User: The target is a six-bladed beta-propeller from Candidatus Marinimicrobia, or possibly one domain of it: METDSTGKIFVLDGLNRKVKIFSPELAFLSSFGTYDRTPGSFGFPKGITVSRDGFIFVSDAAFGNIQIFTQQGALLYFFGQTGWEQGEFILPTALSFDNEDRLYVVDQYNNRIQVFQYYAQP

The starting nanobody is: QVQLQESGGGLVQAGGSLRLSCAASAAVSSLNQVGWYRQAPGKERAAAAAATRGGGTAAADSVKGRFTISRDNAKNTVYLQMNSLKPEDTAVYYCAADLNLRLMYDYWGQGTQVTVSS

The predicted pose of the binder on its target:
């Protein structure tokens, strides 16, 4: 589970293909996500993190990508495809940001961690 | 520096179709990712569809099966085919592109209005 700057709690329910959002007091606020065989939905979501400006990053092992959403569940951006090149993934799993907005992605079947610099939109 | 120019917006009846075009000042084949975004009144800008250089595509749940993104490298143009339009598709549509993987789009068009009447 991950938190944003206001203390909201974000949980990836991978089996139900949902991101669930709770208040800091653990009250359910909302959820988003649907299963589909194509990117933009969730195929096999594995990891979640939240940027410091409040956007939700979800890794998806079925698509070999990272998808970025608003807290209302609107897709903003995606990157990656199944592969071994830079910016491609084979079984992307855990995600996390450091204090300098660098996104760390565990690229499990490529036996590496890839690091990306995140730039918040102006 | 890449300039993007949208065209093809307009007023259409629900159930109709439109094709948006986005002309690029640089070769479309040199762009890393291209996308179509929309912003409805009172809402944040959100992706409708996007495509990578490698041919992978993604679409928002609300438009899957109805909207198709494509690139035409010979014409330096990105298209959005919009079918089975609904009033909730009413928005300003923006073309966007990036050259590098920076987790954000570098270039945006000025937008084209699509209005779907019921």
């Amino acid at each position: 589970m991950e938190t944003d700057s206001t203390g909201k709690i974000f949980v990836l329910d991978g089996l139900n293909r949902k991101v669930k959002i709770f208040s800091p007091e653990l009250a359910f606020l909302s959820s988003f996500g649907t299963y589909d065989r194509t990117p933009g939905s969730f195929g096999f979501p594995k990891g979640i993190t939240v940027s410091r400006d409040g956007f939700i990053f979800v890794s998806d092992a079925a698509f070999g990508n990272i998808q970025i959403f608003t807290q209302q569940g609107a897709l903003l951006y995606f990157f990656g495809q199944t592969g071994w090149e830079q910016g491609e993934f084979i079984l992307p799993t855990a995600l996390s940001f450091d204090n300098e907005d660098r996104l760390y992605v565990v690229d499990q079947y490529n036996n590496r961690i890839q690091v990306f610099q995140y730039y918040a939109q102006p | 520096q890449v300039q993007l120019q949208e065209s093809g917006g307009g007023l259409v009846q629900a159930g109709g179709s439109l094709r948006l075009s986005c002309a690029a000042s640089a070769a479309v084949s040199s762009l890393n990712q291209v996308g179509w975004y929309r912003q409805a009144p009172g809402k944040e800008r959100a992706a409708a569809a996007a495509a990578t250089r490698g041919g992978g595509t993604a679409a928002a749940d609300s438009v899957k099966g109805r909207f198709t993104i494509s690139r035409d490298n010979a014409k330096n143009t990105v298209y959005l085919q919009m079918n089975s339009l609904k009033p909730e598709d009413t928005a300003v549509y923006y073309c966007a592109a990036d050259l590098n993987l920076r987790l954000m789009y570098d270039y945006w068009g000025q937008g084209t209005q699509v209005t779907v009447s019921s």

Where do they meet?

Expert: Mainly along target L75 to F79. With residues numbered sequentially rather than by an antibody scheme, the binder's CDR2 lies by target P39 and F78, and its CDR3 by Y77, F79, F116 and Y118 to Q121. All structures and outcomes here are computed, not measured. Mutations are in the binder, and each mutant is compared with the incumbent, the best design so far.

User: Does T57→G + R102→I bind more or less avidly than the starting design?

Expert: Less avidly, by prediction, and no reliable pose emerges. Binder T57 only grazes target P39 and F78, while R102 rests on target Y119. Glycine may loosen CDR2, or branched isoleucine may fit that ring poorly.

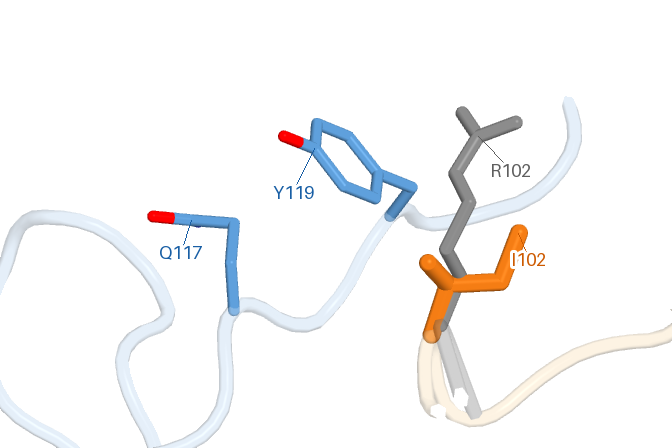
R102→I beside target Q117 and Y119, with the old side chain gray, the new one orange and target residues blue. Only one of the repeated predictions is pictured each time, with dashes for its possible hydrogen bonds; only those that persist from model to model count as bonds in the text.

User: Where does L103→H land relative to the incumbent?

Expert: Far below it in predicted binding, with its placement uncertain. The binder's leucine sits among target F79, F116, Y118 and the target's own L103. This hydrophobic pocket probably cannot satisfy histidine's polar nitrogens.

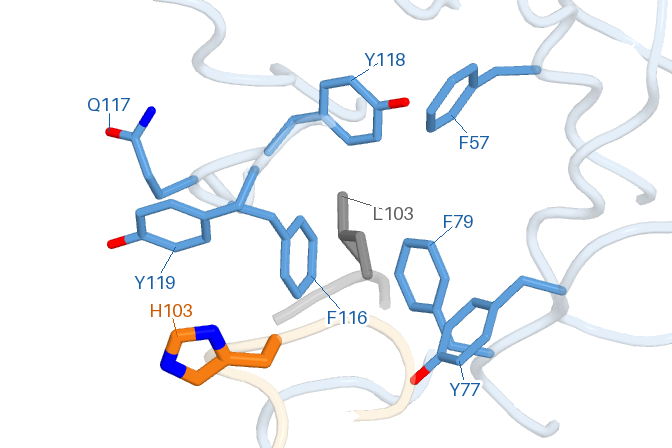
L103→H laid onto the incumbent's pose, near target F79, F116 and Y118.

User: Would you keep A58→M + L101→Y or drop it?

Expert: Drop it; predicted binding suffers badly and no convincing pose remains. Binder A58 fits against target P39 and F78, and L101 against target F79 and F116. Both replacements are larger, so either could crowd the interface.

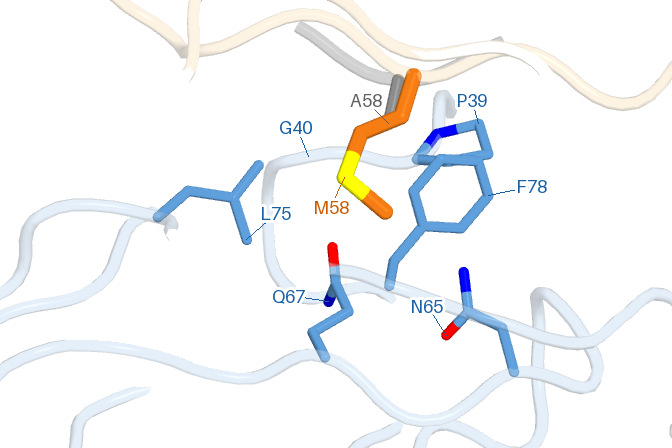
A58→M near target P39, L75 and F78.

User: Does L101→F + R102→L improve or worsen binding?

Expert: It worsens predicted binding, and the pose is unsettled. Phenylalanine may be too bulky beside target F79 and F116, or leucine may lack arginine's reach along target Y119.

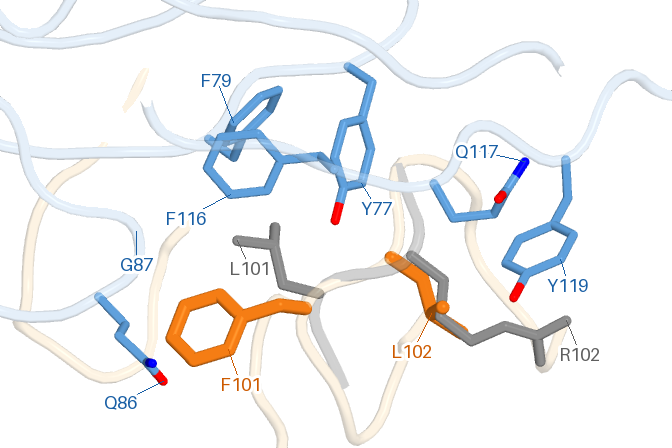
L101→F + R102→L near target F79, F116 and Y119.

User: Is G56→S + T57→I a tighter or weaker binder?

Expert: Much tighter, as modelled, so it becomes the incumbent. Binder S56 brushes target P39 and G80 as well as F78 and Q81, I57 touches as lightly as threonine, and L101 picks up target Y77. These small shifts hardly explain the gain, though either mutation might steady CDR2.

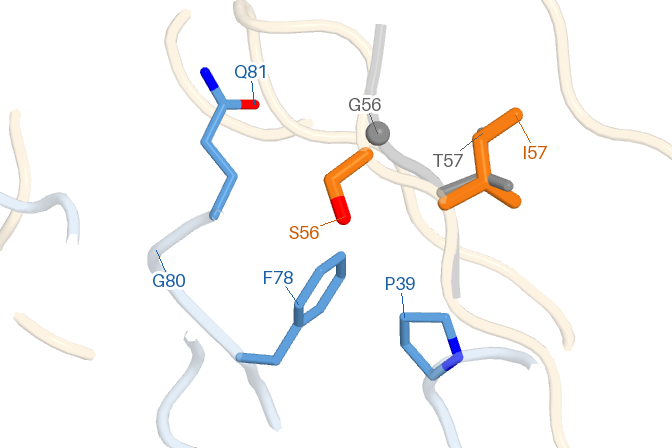
G56→S + T57→I near target P39, F78, G80 and Q81.

User: How does D98→M + L103→I rank?

Expert: Far below the incumbent in predicted binding, without a dependable pose. Methionine cannot reproduce binder D98's hydrogen bond to target Y77, and isoleucine's earlier branching may misfit the pocket at target F79 and F116. Either could be responsible.

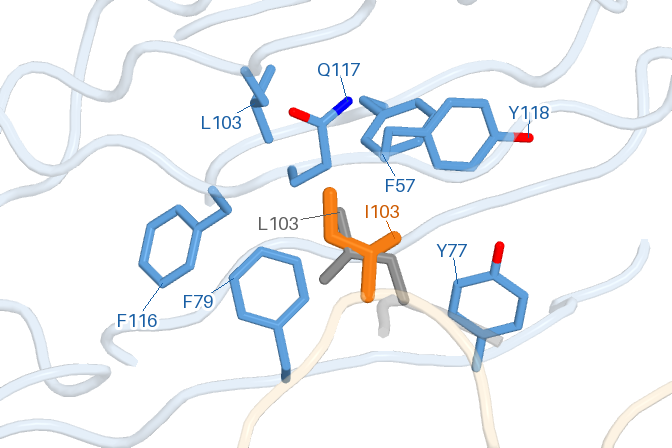
L103→I among target F79, L103, F116 and Y118.

User: Keep or drop G54→R + M104→Y?

Expert: Either way; predicted binding barely shifts, so the incumbent stays. Binder R54 forms a salt bridge with target E88, and Y104 trades methionine's contact with target Q121 for Y119. An exposed salt bridge may be worth little, or the effects may cancel.

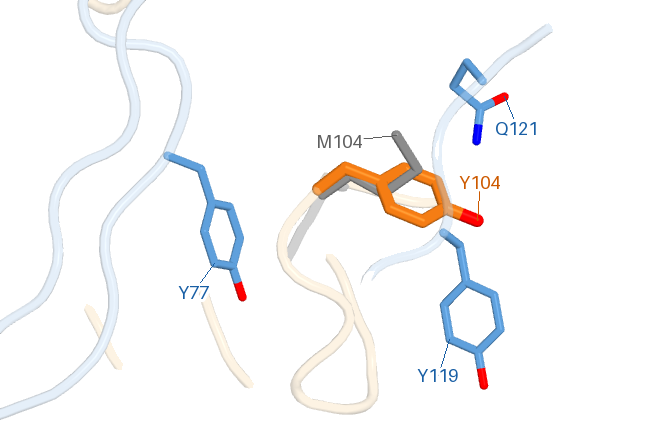
M104→Y beside target Y119 and Q121.

User: Does D98→Q + L101→A help or hurt?

Expert: It hurts predicted binding greatly. Binder Q98 still hydrogen-bonds to target Y77 but no longer packs against it, and A101 gives up leucine's hold on target Y77, F79 and F116. The vacated space is a plausible cause, though the lost charge could matter too.

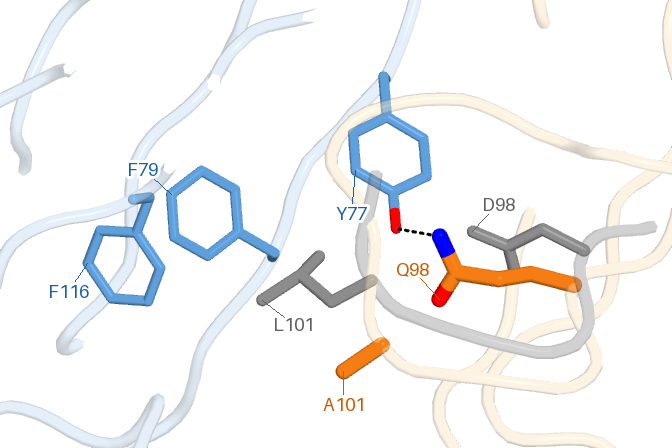
D98→Q + L101→A near target Y77, F79 and F116.

User: Does R53→K + M104→R bind more or less avidly?

Expert: More avidly, by prediction, making it the incumbent. Neither residue at binder position 53 holds a steady contact. R104 lies on target Y119 and hydrogen-bonds to the A120 backbone, while the backbones of binder R102 and L103 gain bonds to target Y119 and Q121. That points toward R104, although it is not tested alone.

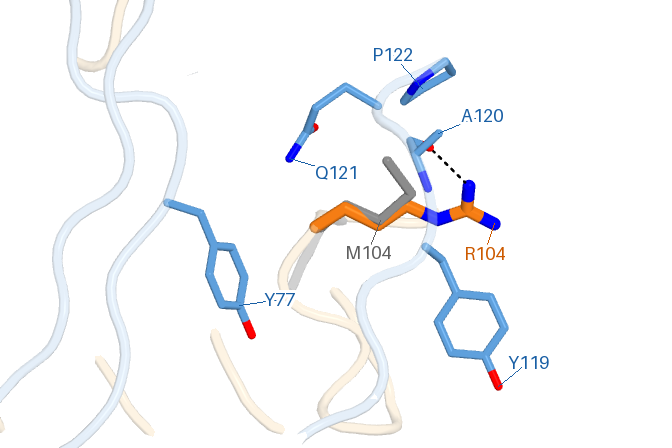
M104→R beside target Y119, A120 and Q121.

User: Where does L103→Y land?

Expert: Below the incumbent in predicted binding. The tyrosine keeps target F79 and Y118 and adds Y77, F116 and Q117, but its backbone bond to Q121 goes, and binder L101 loses target Y77 and F79. The larger ring seems to gain contacts at its neighbor's expense.

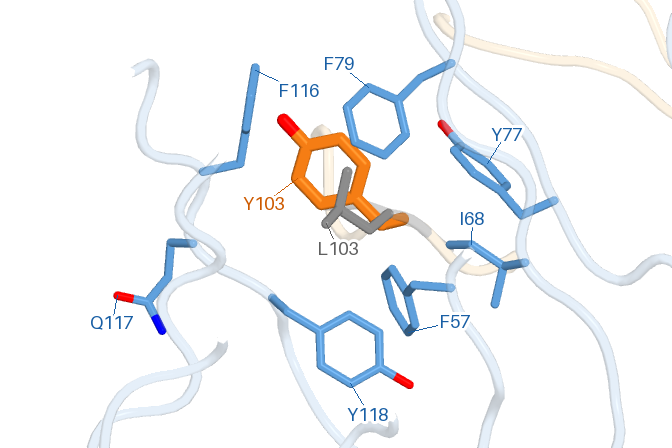
L103→Y among target Y77, F79, F116, Q117 and Y118.

User: Would you keep I57→T + R104→Y?

Expert: Drop it; predicted binding falls sharply. Binder Y104 rests on target Y119 and Q121 without arginine's bond to A120, and framework E44 loses target T70 and Q72. Position 57 touches lightly either way. Each mutation removes part of an earlier gainful pair, so the blame cannot be divided.

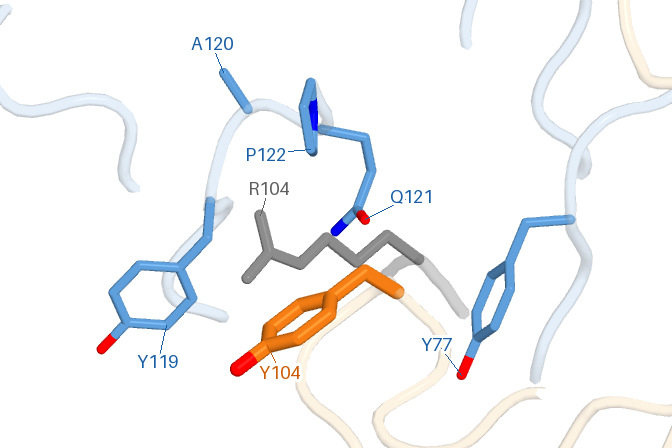
R104→Y beside target Y119, A120 and Q121.

User: Does T52→G improve or worsen binding?

Expert: It worsens it greatly in the prediction. Binder T52 presses on target F78, which glycine scarcely reaches. Binder E44 also loses target T70 and Q72, although L103 gains pocket contacts. The threonine probably both covers F78 and braces CDR2.

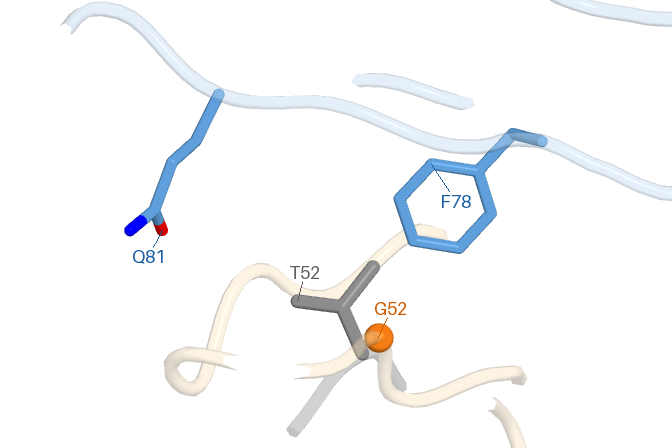
T52→G beside target F78 and Q81.

User: Is Y105→V tighter or weaker?

Expert: Predicted to be tighter, and it takes over as incumbent. Valine still contacts target Y77, binder L103 gains target L103 and F116, and binder S56 settles on target F78. Hydrogen bonds from binder L103 to target Q121 and from R104 to target A120 disappear. The smaller side chain may let CDR3 seat better.

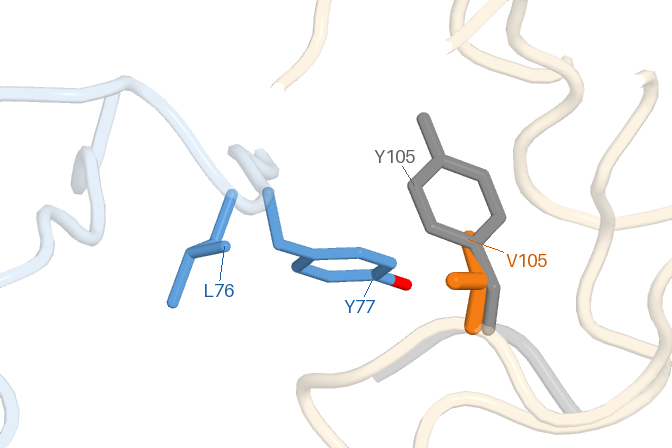
Y105→V beside target L76 and Y77.

User: Where does R102→S + V105→Y stand?

Expert: Far below the incumbent in predicted binding. Binder S102 still touches target Y119 but loses the backbone pairing with it, and Y105 lies on target Y77. Restoring tyrosine undoes the previous gain, and the larger drop suggests that losing R102 costs something too.

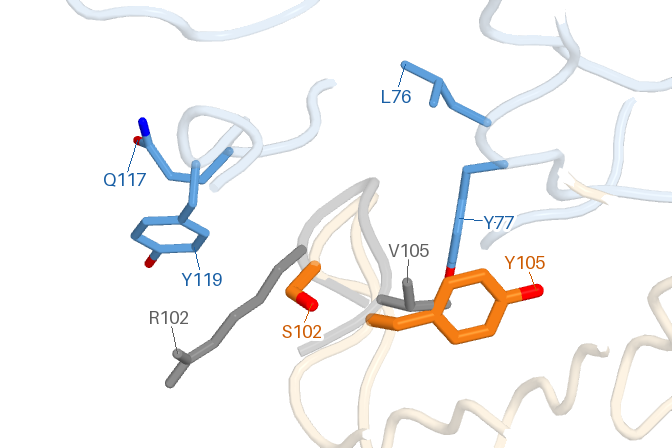
R102→S + V105→Y near target Y77 and Y119.

User: Keep or drop L103→G + R104→K?

Expert: Drop it; predicted binding suffers heavily and no credible pose is found. Glycine leaves nothing to fill the pocket at target F79 and F116. Lysine keeps the charge but may miss arginine's hydrogen bonds to target Y119 and Q121. Both could contribute.

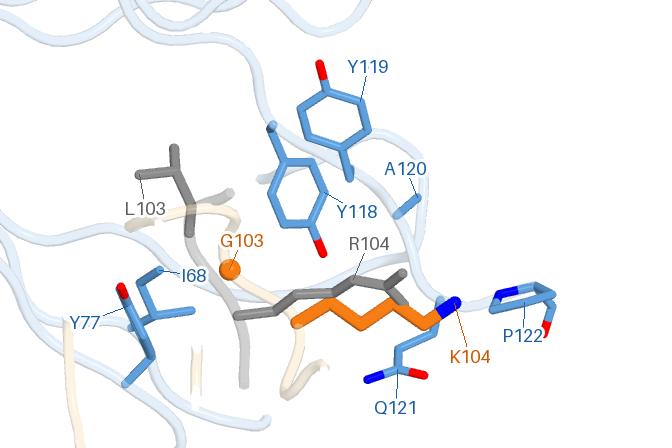
L103→G + R104→K laid onto the incumbent's pose, near target Y118, Y119 and Q121.

User: Does A58→P + L101→F help or hurt?

Expert: It hurts badly, as computed. Binder P58 loses alanine's contacts with target P39 and F78, and the nearby bonds from A59 to target P39 and D61 to target T34 vanish, suggesting a distorted backbone. Binder F101 keeps target F79 and F116 but loses Y77, so it may share the cost.

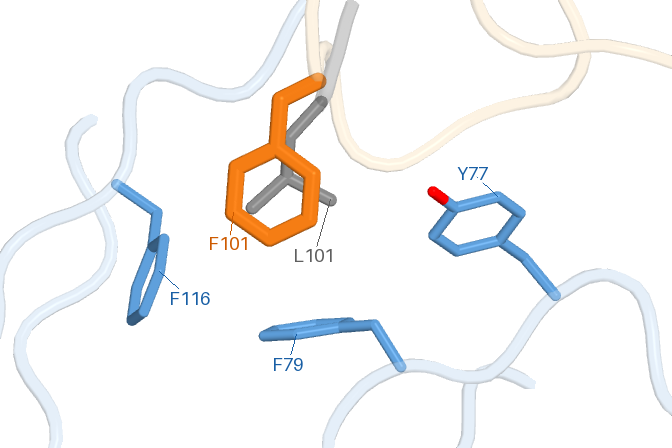
L101→F near target Y77, F79 and F116.

User: Which design is best overall?

Expert: The one carrying R53→K + G56→S + T57→I + M104→R + Y105→V. It is predicted to bind far better than the start, with a confidently modelled interface: QVQLQESGGGLVQAGGSLRLSCAASAAVSSLNQVGWYRQAPGKERAAAAAATKGGSIAAADSVKGRFTISRDNAKNTVYLQMNSLKPEDTAVYYCAADLNLRLRVDYWGQGTQVTVSS

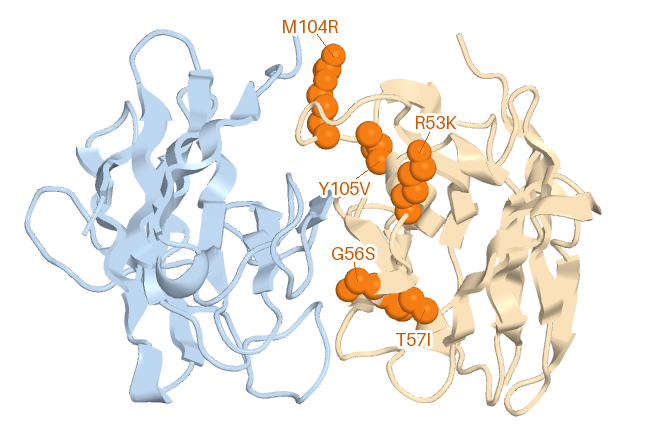
The final complex, with the target pale blue, the binder pale orange and side chains that differ from the start as orange spheres.

User: What does this target want from a binder?

Expert: The predictions favor closely fitted aliphatic side chains against its aromatic patch. That means leucine at binder 103, in the pocket of target F79, L103, F116 and Y118, and valine rather than tyrosine at 105, against target Y77. Target F78 favors threonine over glycine at binder 52.

Evidence from paired mutations supports L101 and a small A58, serine and isoleucine at 56 and 57, D98 bonding to target Y77, and arginines at 102 and 104 along target Y119 to Q121. Binder Q33, Y37, A47, A59, D61 and K64 add hydrogen bonds to target L75 to F78 and the T34 to S41 loop, but are never varied.

The predictions argue against polar or bulky rings at binder 103 and, less directly, against resizing 101, putting methionine or proline at 58, or replacing R102. Extra contacts alone do not ensure better predicted binding.